# Substitutions in a nanobody against a DUF5615 protein

The target is a bacterial DUF5615 domain-containing protein.

Target sequence: MAGAPDAEVYQTALGKEAVLVTTDRGFGDVRSYPPSSHHGIIVLNVSPDPGQVRAVHRTLTMMLQTETSFAGTLFIVDGKKYRKRKQP

Starting nanobody: EVQLLESGGGEVQPGGSLRLSCAASGFTIDNYAMSWYRQAPGKQREWVSTILKYGITLYAESVKGRFTISRDNAKNTLYLQMSSLRAEDTAVYYCAKNPGNSFIIGGTDAPYWGQGTLVTVKP

The predicted pose of the binder on its target:
């Protein structure tokens, strides 16, 4: 859930025109964090299971090697694939 | 009170290895994204590595494959295992506590920093 610390880290990322990386799934709420307003948010959809953690880690690594720009985009990283949202 | 105390710095030959430690108090490191930064003389502090919830790690390109971030939750301690050290790795290394389970790639700011430990890689 978004709170005062979440708002602070988000505003810092905006001010620095930088990519925010998080395991807090609340940052995937496009109503609160519209992709058109930020420079990239990467949400890691991970559970405590070690196999799932390794799978998400591999997907994240592949995404970072593949993508050349994160601006205006929300990335949701799962164990098998990642998804991109550019809107609203 | 949040405190971060780095140790393990020293002089090392090129190609050598060091392990840095960061003893944390006032919070449980498993609950936060934890990072290492470094600052070479005359340069701005730069991000080195971050460990996130459940042990997911990220590295700056300049250290990828040579440095390994880890933590020991029982000791409330963050580590940076450094290998294949080069002269350009010479810097003061800082441990940082991030807000929650979030961090900003390439950021120079964190709410809490340690005092640093000097790593010198001889020419």

All structures and outcomes here are computed predictions of the interface, untested by experiment. Residues are numbered sequentially along each chain, not by an antibody scheme.

The nanobody sits on the target through two loops. In CDR3, Asn101, Phe103 and Ile105 form backbone hydrogen bonds along a target strand and its end, at Thr23, Val21 and Val19. Binder Pro99 and Ile104 rest against the target helix carrying Val9. In CDR2, Tyr54 and Ile56 cover a largely nonpolar patch around target Val46, while binder Thr57 hydrogen-bonds to target His57.

Each variant is compared with the parent sequence, the best design so far, which changes only when a variant comes out ahead.

## 1. Y54A + D109Y

This variant is predicted to impair binding. In CDR2, Ala54 keeps target Val53 but loses Val46, Ser47 and Pro48, while CDR3 Tyr109 gains target Val9 and Thr12. The pose also shifts, and neither substitution can be blamed alone.

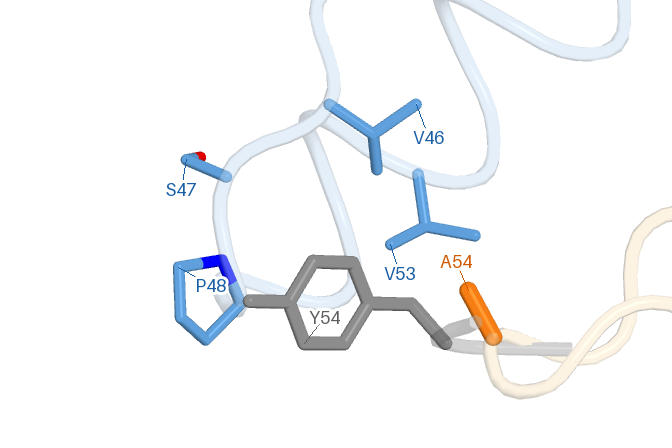
Y54A beside target Val46, Pro48 and Val53, with the old side chain gray, the new orange and the target blue. These views use one predicted model apiece and draw its polar contacts as dashes; the description keeps to bonds found in a majority of the models.

## 2. L58I + I104D

The pair is predicted to be neutral. CDR2 Ile58 still meets target Leu60. CDR3 Asp104 gives up target Val9 and Thr12 for Ala18 and a salt bridge to Lys16, which may offset the lost nonpolar contact.

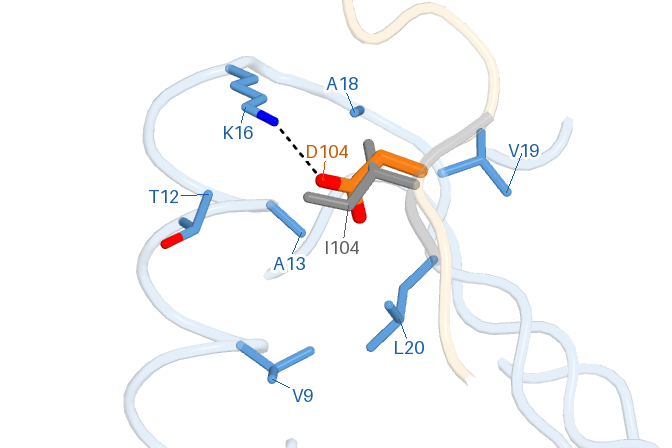
I104D near target Ala13, Lys16 and Ala18.

## 3. S102D

Computed binding goes down sharply. CDR3 Asp102 still hydrogen-bonds to target Thr22 but loses Val9, and binder Asn101 loses its backbone bond to that threonine. A charge is probably costly in these mostly nonpolar surroundings.

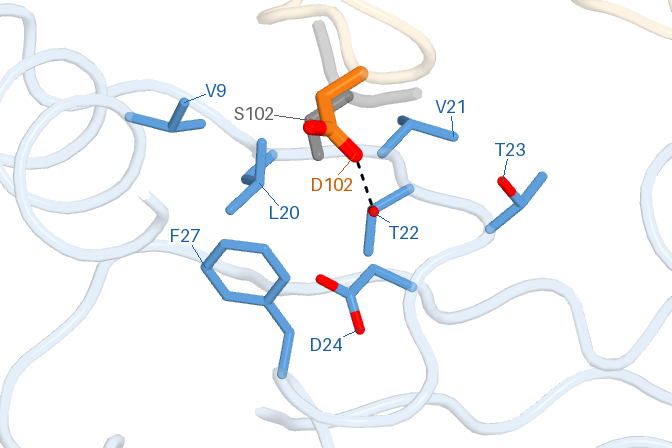
S102D among target Val9, Leu20, Thr22 and Phe27.

## 4. Y54A + I105L

Computed binding is about unchanged. Binder Ala54 only grazes the patch tyrosine covered, and Leu105 keeps its backbone bond to target Val19 while losing the packing there. Either the tyrosine is dispensable or the leucine compensates.

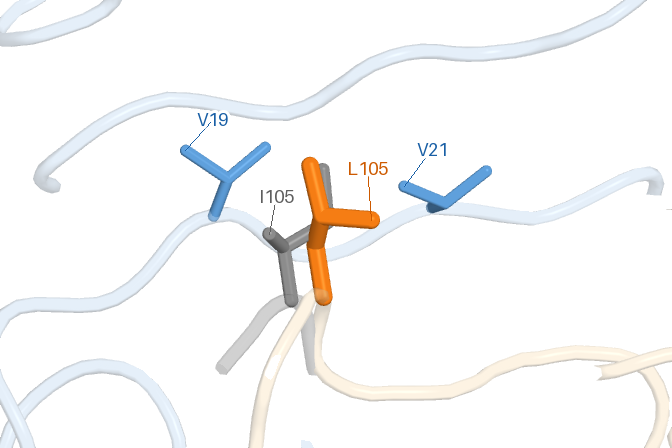
I105L beside target Val19 and Val21.

## 5. I56T + L58I

Together these are predicted to destabilize the complex greatly. Binder Ile56 lay against target Leu44, Val46 and His57, whereas the smaller, polar threonine only brushes Leu44. Since binder Ile58 retains target Leu60 and was tolerated in variant 2, I56T is the likelier cause.

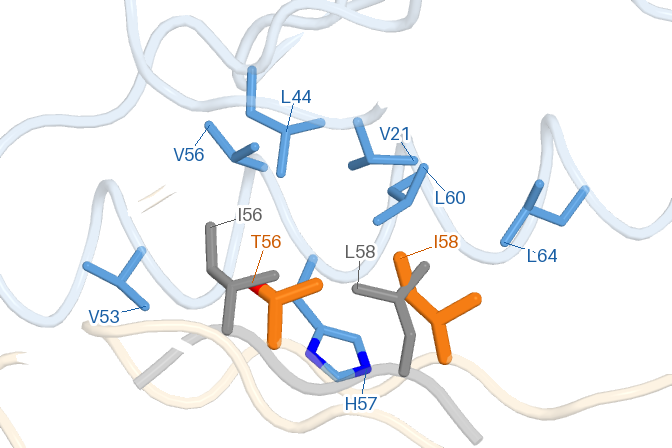
I56T + L58I near target Leu44, His57 and Leu60.

## 6. L52F

This variant comes out ahead in the prediction and becomes the parent sequence. CDR2 Leu52 scarcely reached target Val21, Thr23 and Leu44, but phenylalanine presses against them. Filling that space apparently outweighs the packing lost between binder Leu58 and target Leu60, and between binder Phe103 and target Val21.

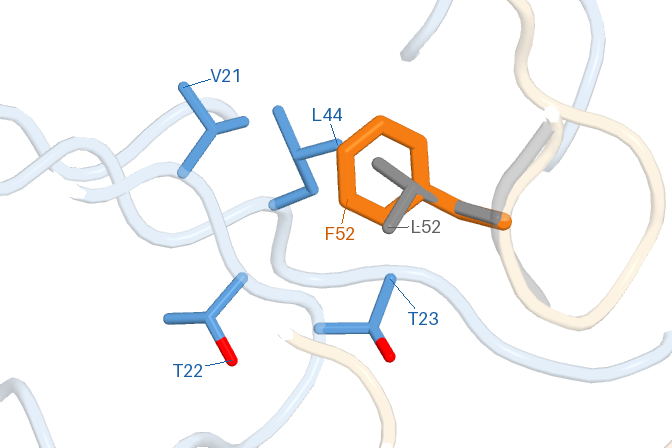
L52F beside target Val21, Thr23 and Leu44.

## 7. S102F

The substitution is predicted to be strongly deleterious. Binder Phe102 contacts target Val9, Leu20 and Thr22 but cannot make serine's hydrogen bond to Thr22. The missing hydroxyl, the ring's bulk or both may be responsible.

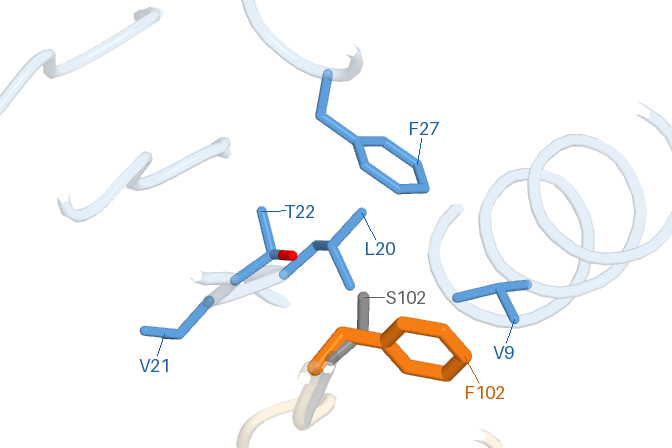
S102F among target Val9, Leu20 and Thr22.

## 8. Y54L + I104W

The pair comes out behind in the prediction. Binder Trp104 adds target Val9 and Leu20 and hydrogen-bonds to the Val9 backbone, while binder Leu54 loses target Ser47. Binder Phe52 and Ile105 also lose packing against target Leu44 and Val19, respectively, so local gains may cost fit elsewhere.

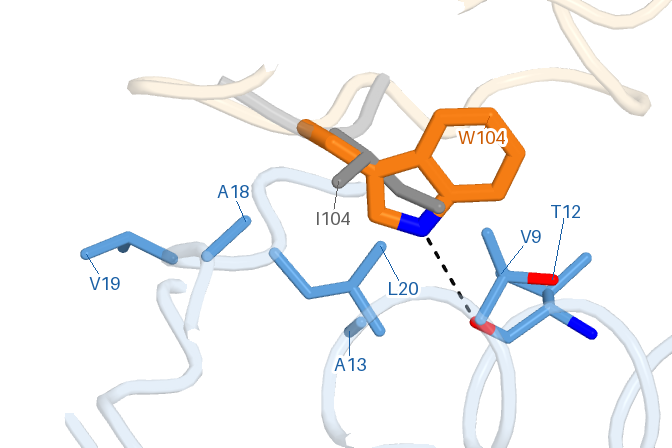
I104W beside target Val9, Thr12, Ala13 and Leu20.

## 9. S102T

This change is predicted to be neutral and is not kept. Binder Thr102 preserves the hydrogen bond to target Thr22 and adds packing with Val9, Leu20 and Thr22. A small hydroxyl side chain seems to fit, though the added contacts bring no evident benefit.

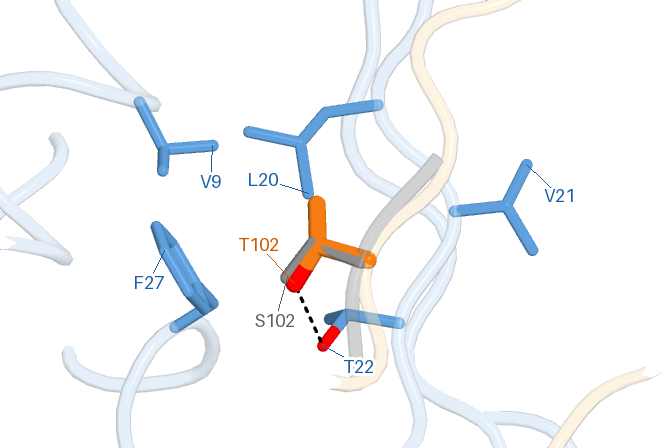
S102T near target Val9, Leu20 and Thr22.

## 10. F103V + I104L

Computed binding goes up, and both substitutions join the parent sequence. Binder Val103 keeps the backbone bond to target Val21, which needs no ring. Binder Leu104 retains target Thr12 and Ala13 and reaches Leu20, although binder Ile105 loses its packing. Leucine may fit better between helix and strand, but neither substitution is isolated.

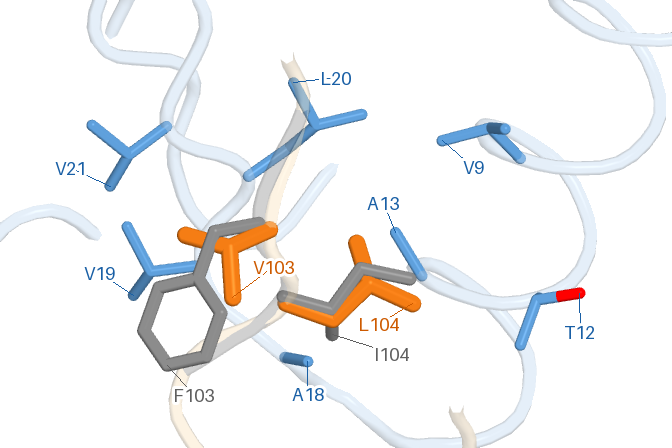
F103V + I104L beside target Thr12, Ala13, Leu20 and Val21.

## 11. I56Y + P99S

The prediction puts this variant behind. Binder Tyr56 adds target Val53, Leu60 and a hydrogen bond to His57, but its CDR2 neighbours lose contacts, including Thr57's backbone bond, which suggests crowding. In CDR3, Ser99 nearly loses proline's contact with target Val9.

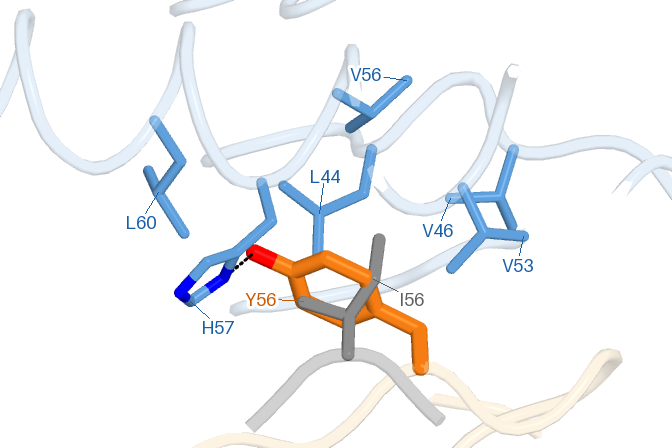
I56Y among target Leu44, Val53, His57 and Leu60.

## 12. Y54L + T57N

These CDR2 substitutions are predicted to impair binding. Asn57 preserves the hydrogen bonds to target His57, whereas binder Leu54 loses target Ser47 and Val53. Reduced coverage could matter, but alanine was tolerated there in variant 4, so asparagine may contribute.

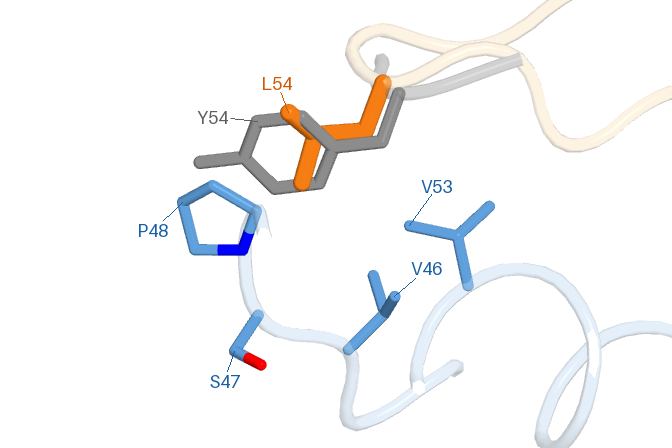
Y54L beside target Val46, Ser47, Pro48 and Val53.

## 13. S102Y + I105M

Computed binding goes down. Binder Met105 gains packing with target Val19, Val21 and Phe70. However, binder Tyr102 forfeits the hydrogen bond to target Thr22, and binder Pro99 loses target Val9. The resemblance to S102F suggests that rings suit this position poorly.

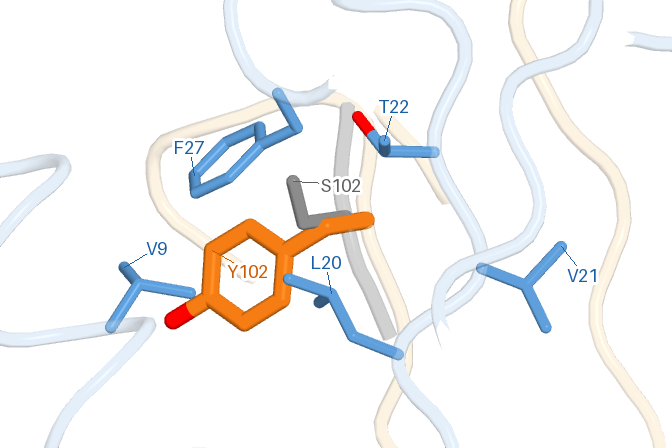
S102Y near target Val9, Leu20 and Thr22.

## 14. L104F

Phenylalanine is predicted to be deleterious here. Binder Phe104 keeps leucine's contacts with target Thr12, Ala13 and Leu20 and adds Val9. The contacts do not explain the decline; a rigid ring may simply fit less comfortably.

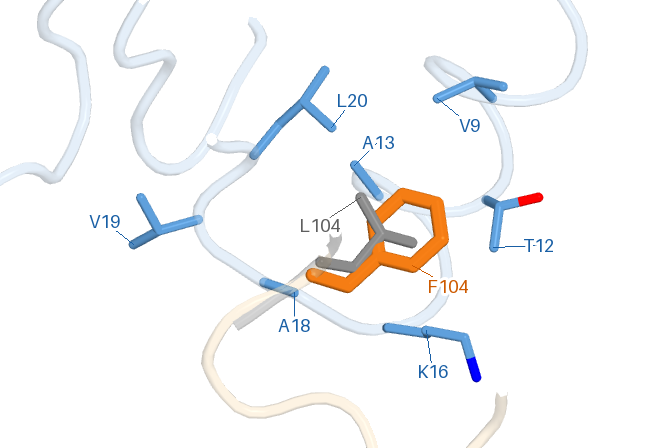
L104F among target Val9, Thr12, Ala13 and Leu20.

## 15. I56H + I105D

This variant falls far behind in the prediction, with no reliable binding arrangement from which to read contacts. In the parent sequence, Ile56 covers the patch around target Leu44, and Ile105 lies beside target Val19. Polar or charged replacements plausibly suit such nonpolar sites poorly.

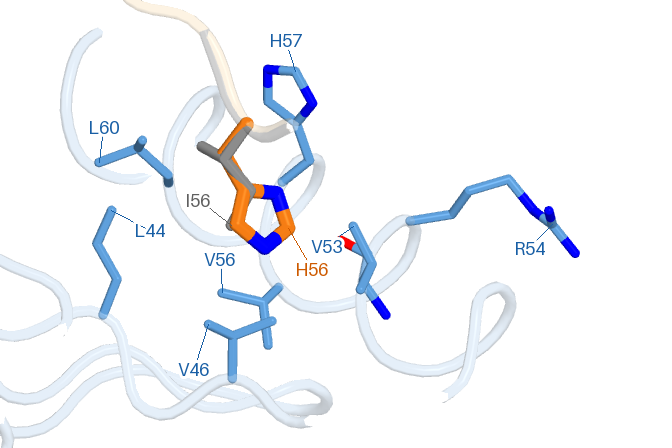
I56H, laid onto the parent's pose, near target Leu44, Val46 and His57.

## 16. L104Y

Tyrosine is predicted to destabilize the complex. Binder Tyr104 retains leucine's contacts and adds target Val9, including a hydrogen bond to its backbone. Again the contacts give no explanation, but every variant with an aromatic residue here has trailed, which points to shape.

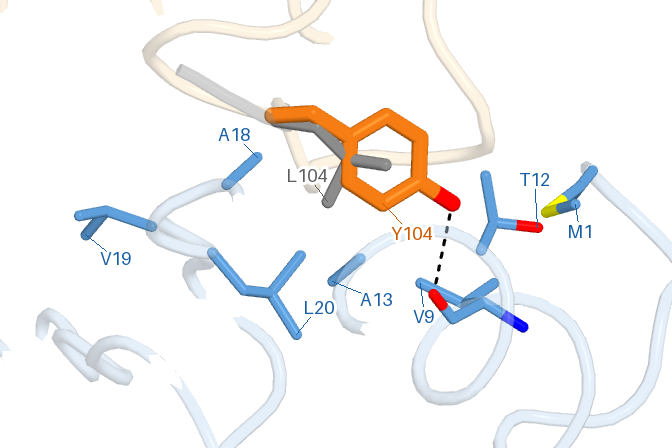
L104Y beside target Val9, Thr12, Ala13 and Leu20.

## 17. T57N + I105V

Computed binding drops with this pair. Binder Asn57 and Val105 keep the hydrogen bonds to target His57 and Val19, respectively, leaving the cause unclear. T57N is shared with variant 12 but is not tested alone.

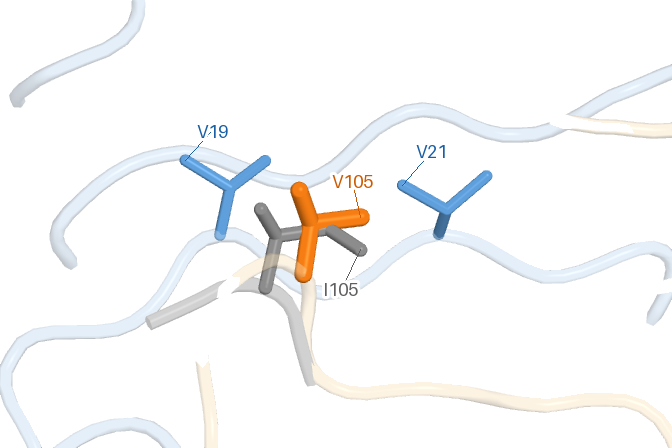
I105V next to target Val19 and Val21.

## 18. S102T + G107T

The combination is predicted to improve binding and is carried forward. Binder Thr102 keeps the hydrogen bond to target Thr22 and nestles against Leu20. Further along CDR3, Gly107 only skimmed target Ala18, whereas threonine meets both Lys16 and Ala18. The neutral S102T in variant 9 hints that G107T matters, though the parent sequence differed.

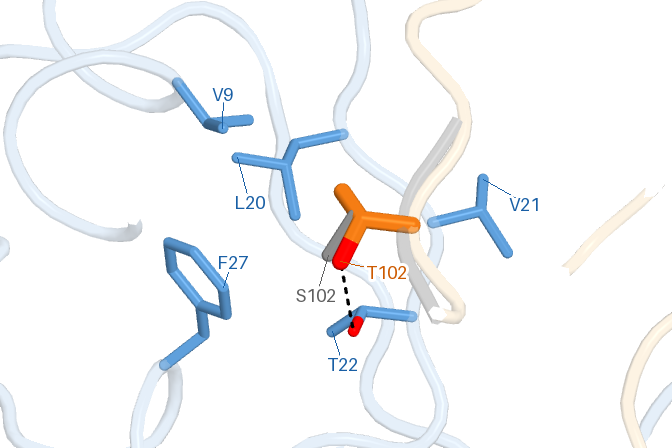
S102T beside target Leu20 and Thr22.

## 19. L58F + V103I

These substitutions are predicted to be deleterious and are dropped. Binder Phe58 extends from target Val21 to Leu60 and Leu64, and binder Ile103 adds packing against target Val21. Binder Thr107 loses target Ala18. Enlarging both residues beside the same valine may crowd the interface.

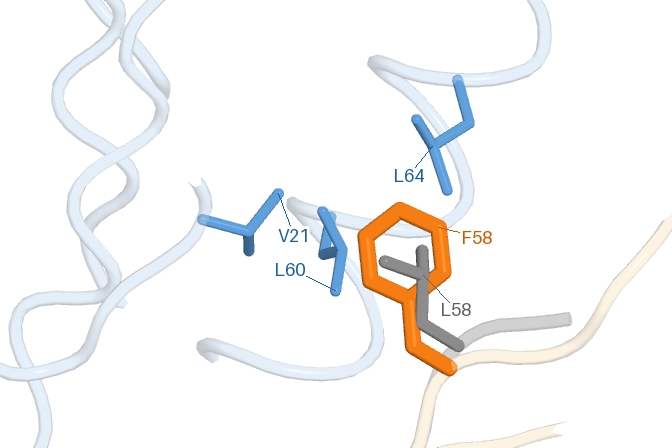
L58F near target Val21, Leu60 and Leu64.

## The resulting design

Variant 18 is the best overall, carrying L52F + S102T + F103V + I104L + G107T. Its computed binding is far better than that of the starting design, and its interface is predicted with confidence.

Final sequence: EVQLLESGGGEVQPGGSLRLSCAASGFTIDNYAMSWYRQAPGKQREWVSTIFKYGITLYAESVKGRFTISRDNAKNTLYLQMSSLRAEDTAVYYCAKNPGNTVLIGTTDAPYWGQGTLVTVKP

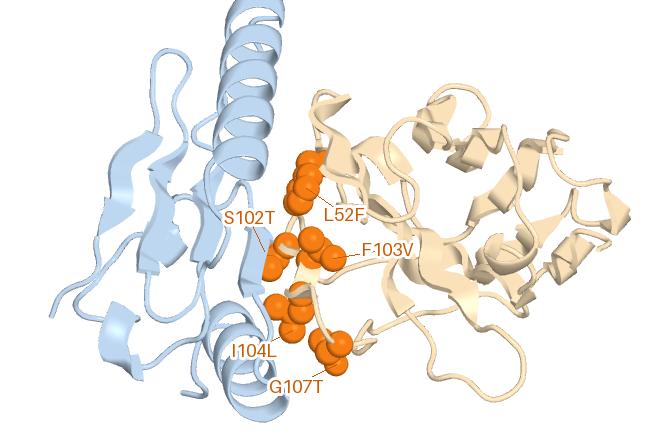
The whole complex, target pale blue and nanobody pale orange, with the substituted side chains as orange spheres.

## What this target wants

The predictions favor a CDR3 that pairs its backbone with the target from Val19 to Thr23, through binder positions 101, 103 and 105. Along it, they prefer serine or threonine at 102 to hydrogen-bond with target Thr22, and valine at 103 together with leucine at 104. Binder Thr107, introduced alongside Thr102, extends the interface to target Lys16 and Ala18.

In CDR2, they favor phenylalanine at 52 and isoleucine at 56 against the nonpolar surface around target Leu44. The best design also retains Tyr54 over the target's Val46 to Pro48 loop, and Thr57 bonded to target His57.

The predictions argue against aspartate at binder position 102 and aromatic rings at 102 or 104. Less certainly, since the evidence comes from paired substitutions, they disfavor polar or bulky residues at 56 and asparagine at 57. Added contacts alone are a poor guide: several larger side chains touch more of the target while computed binding goes down.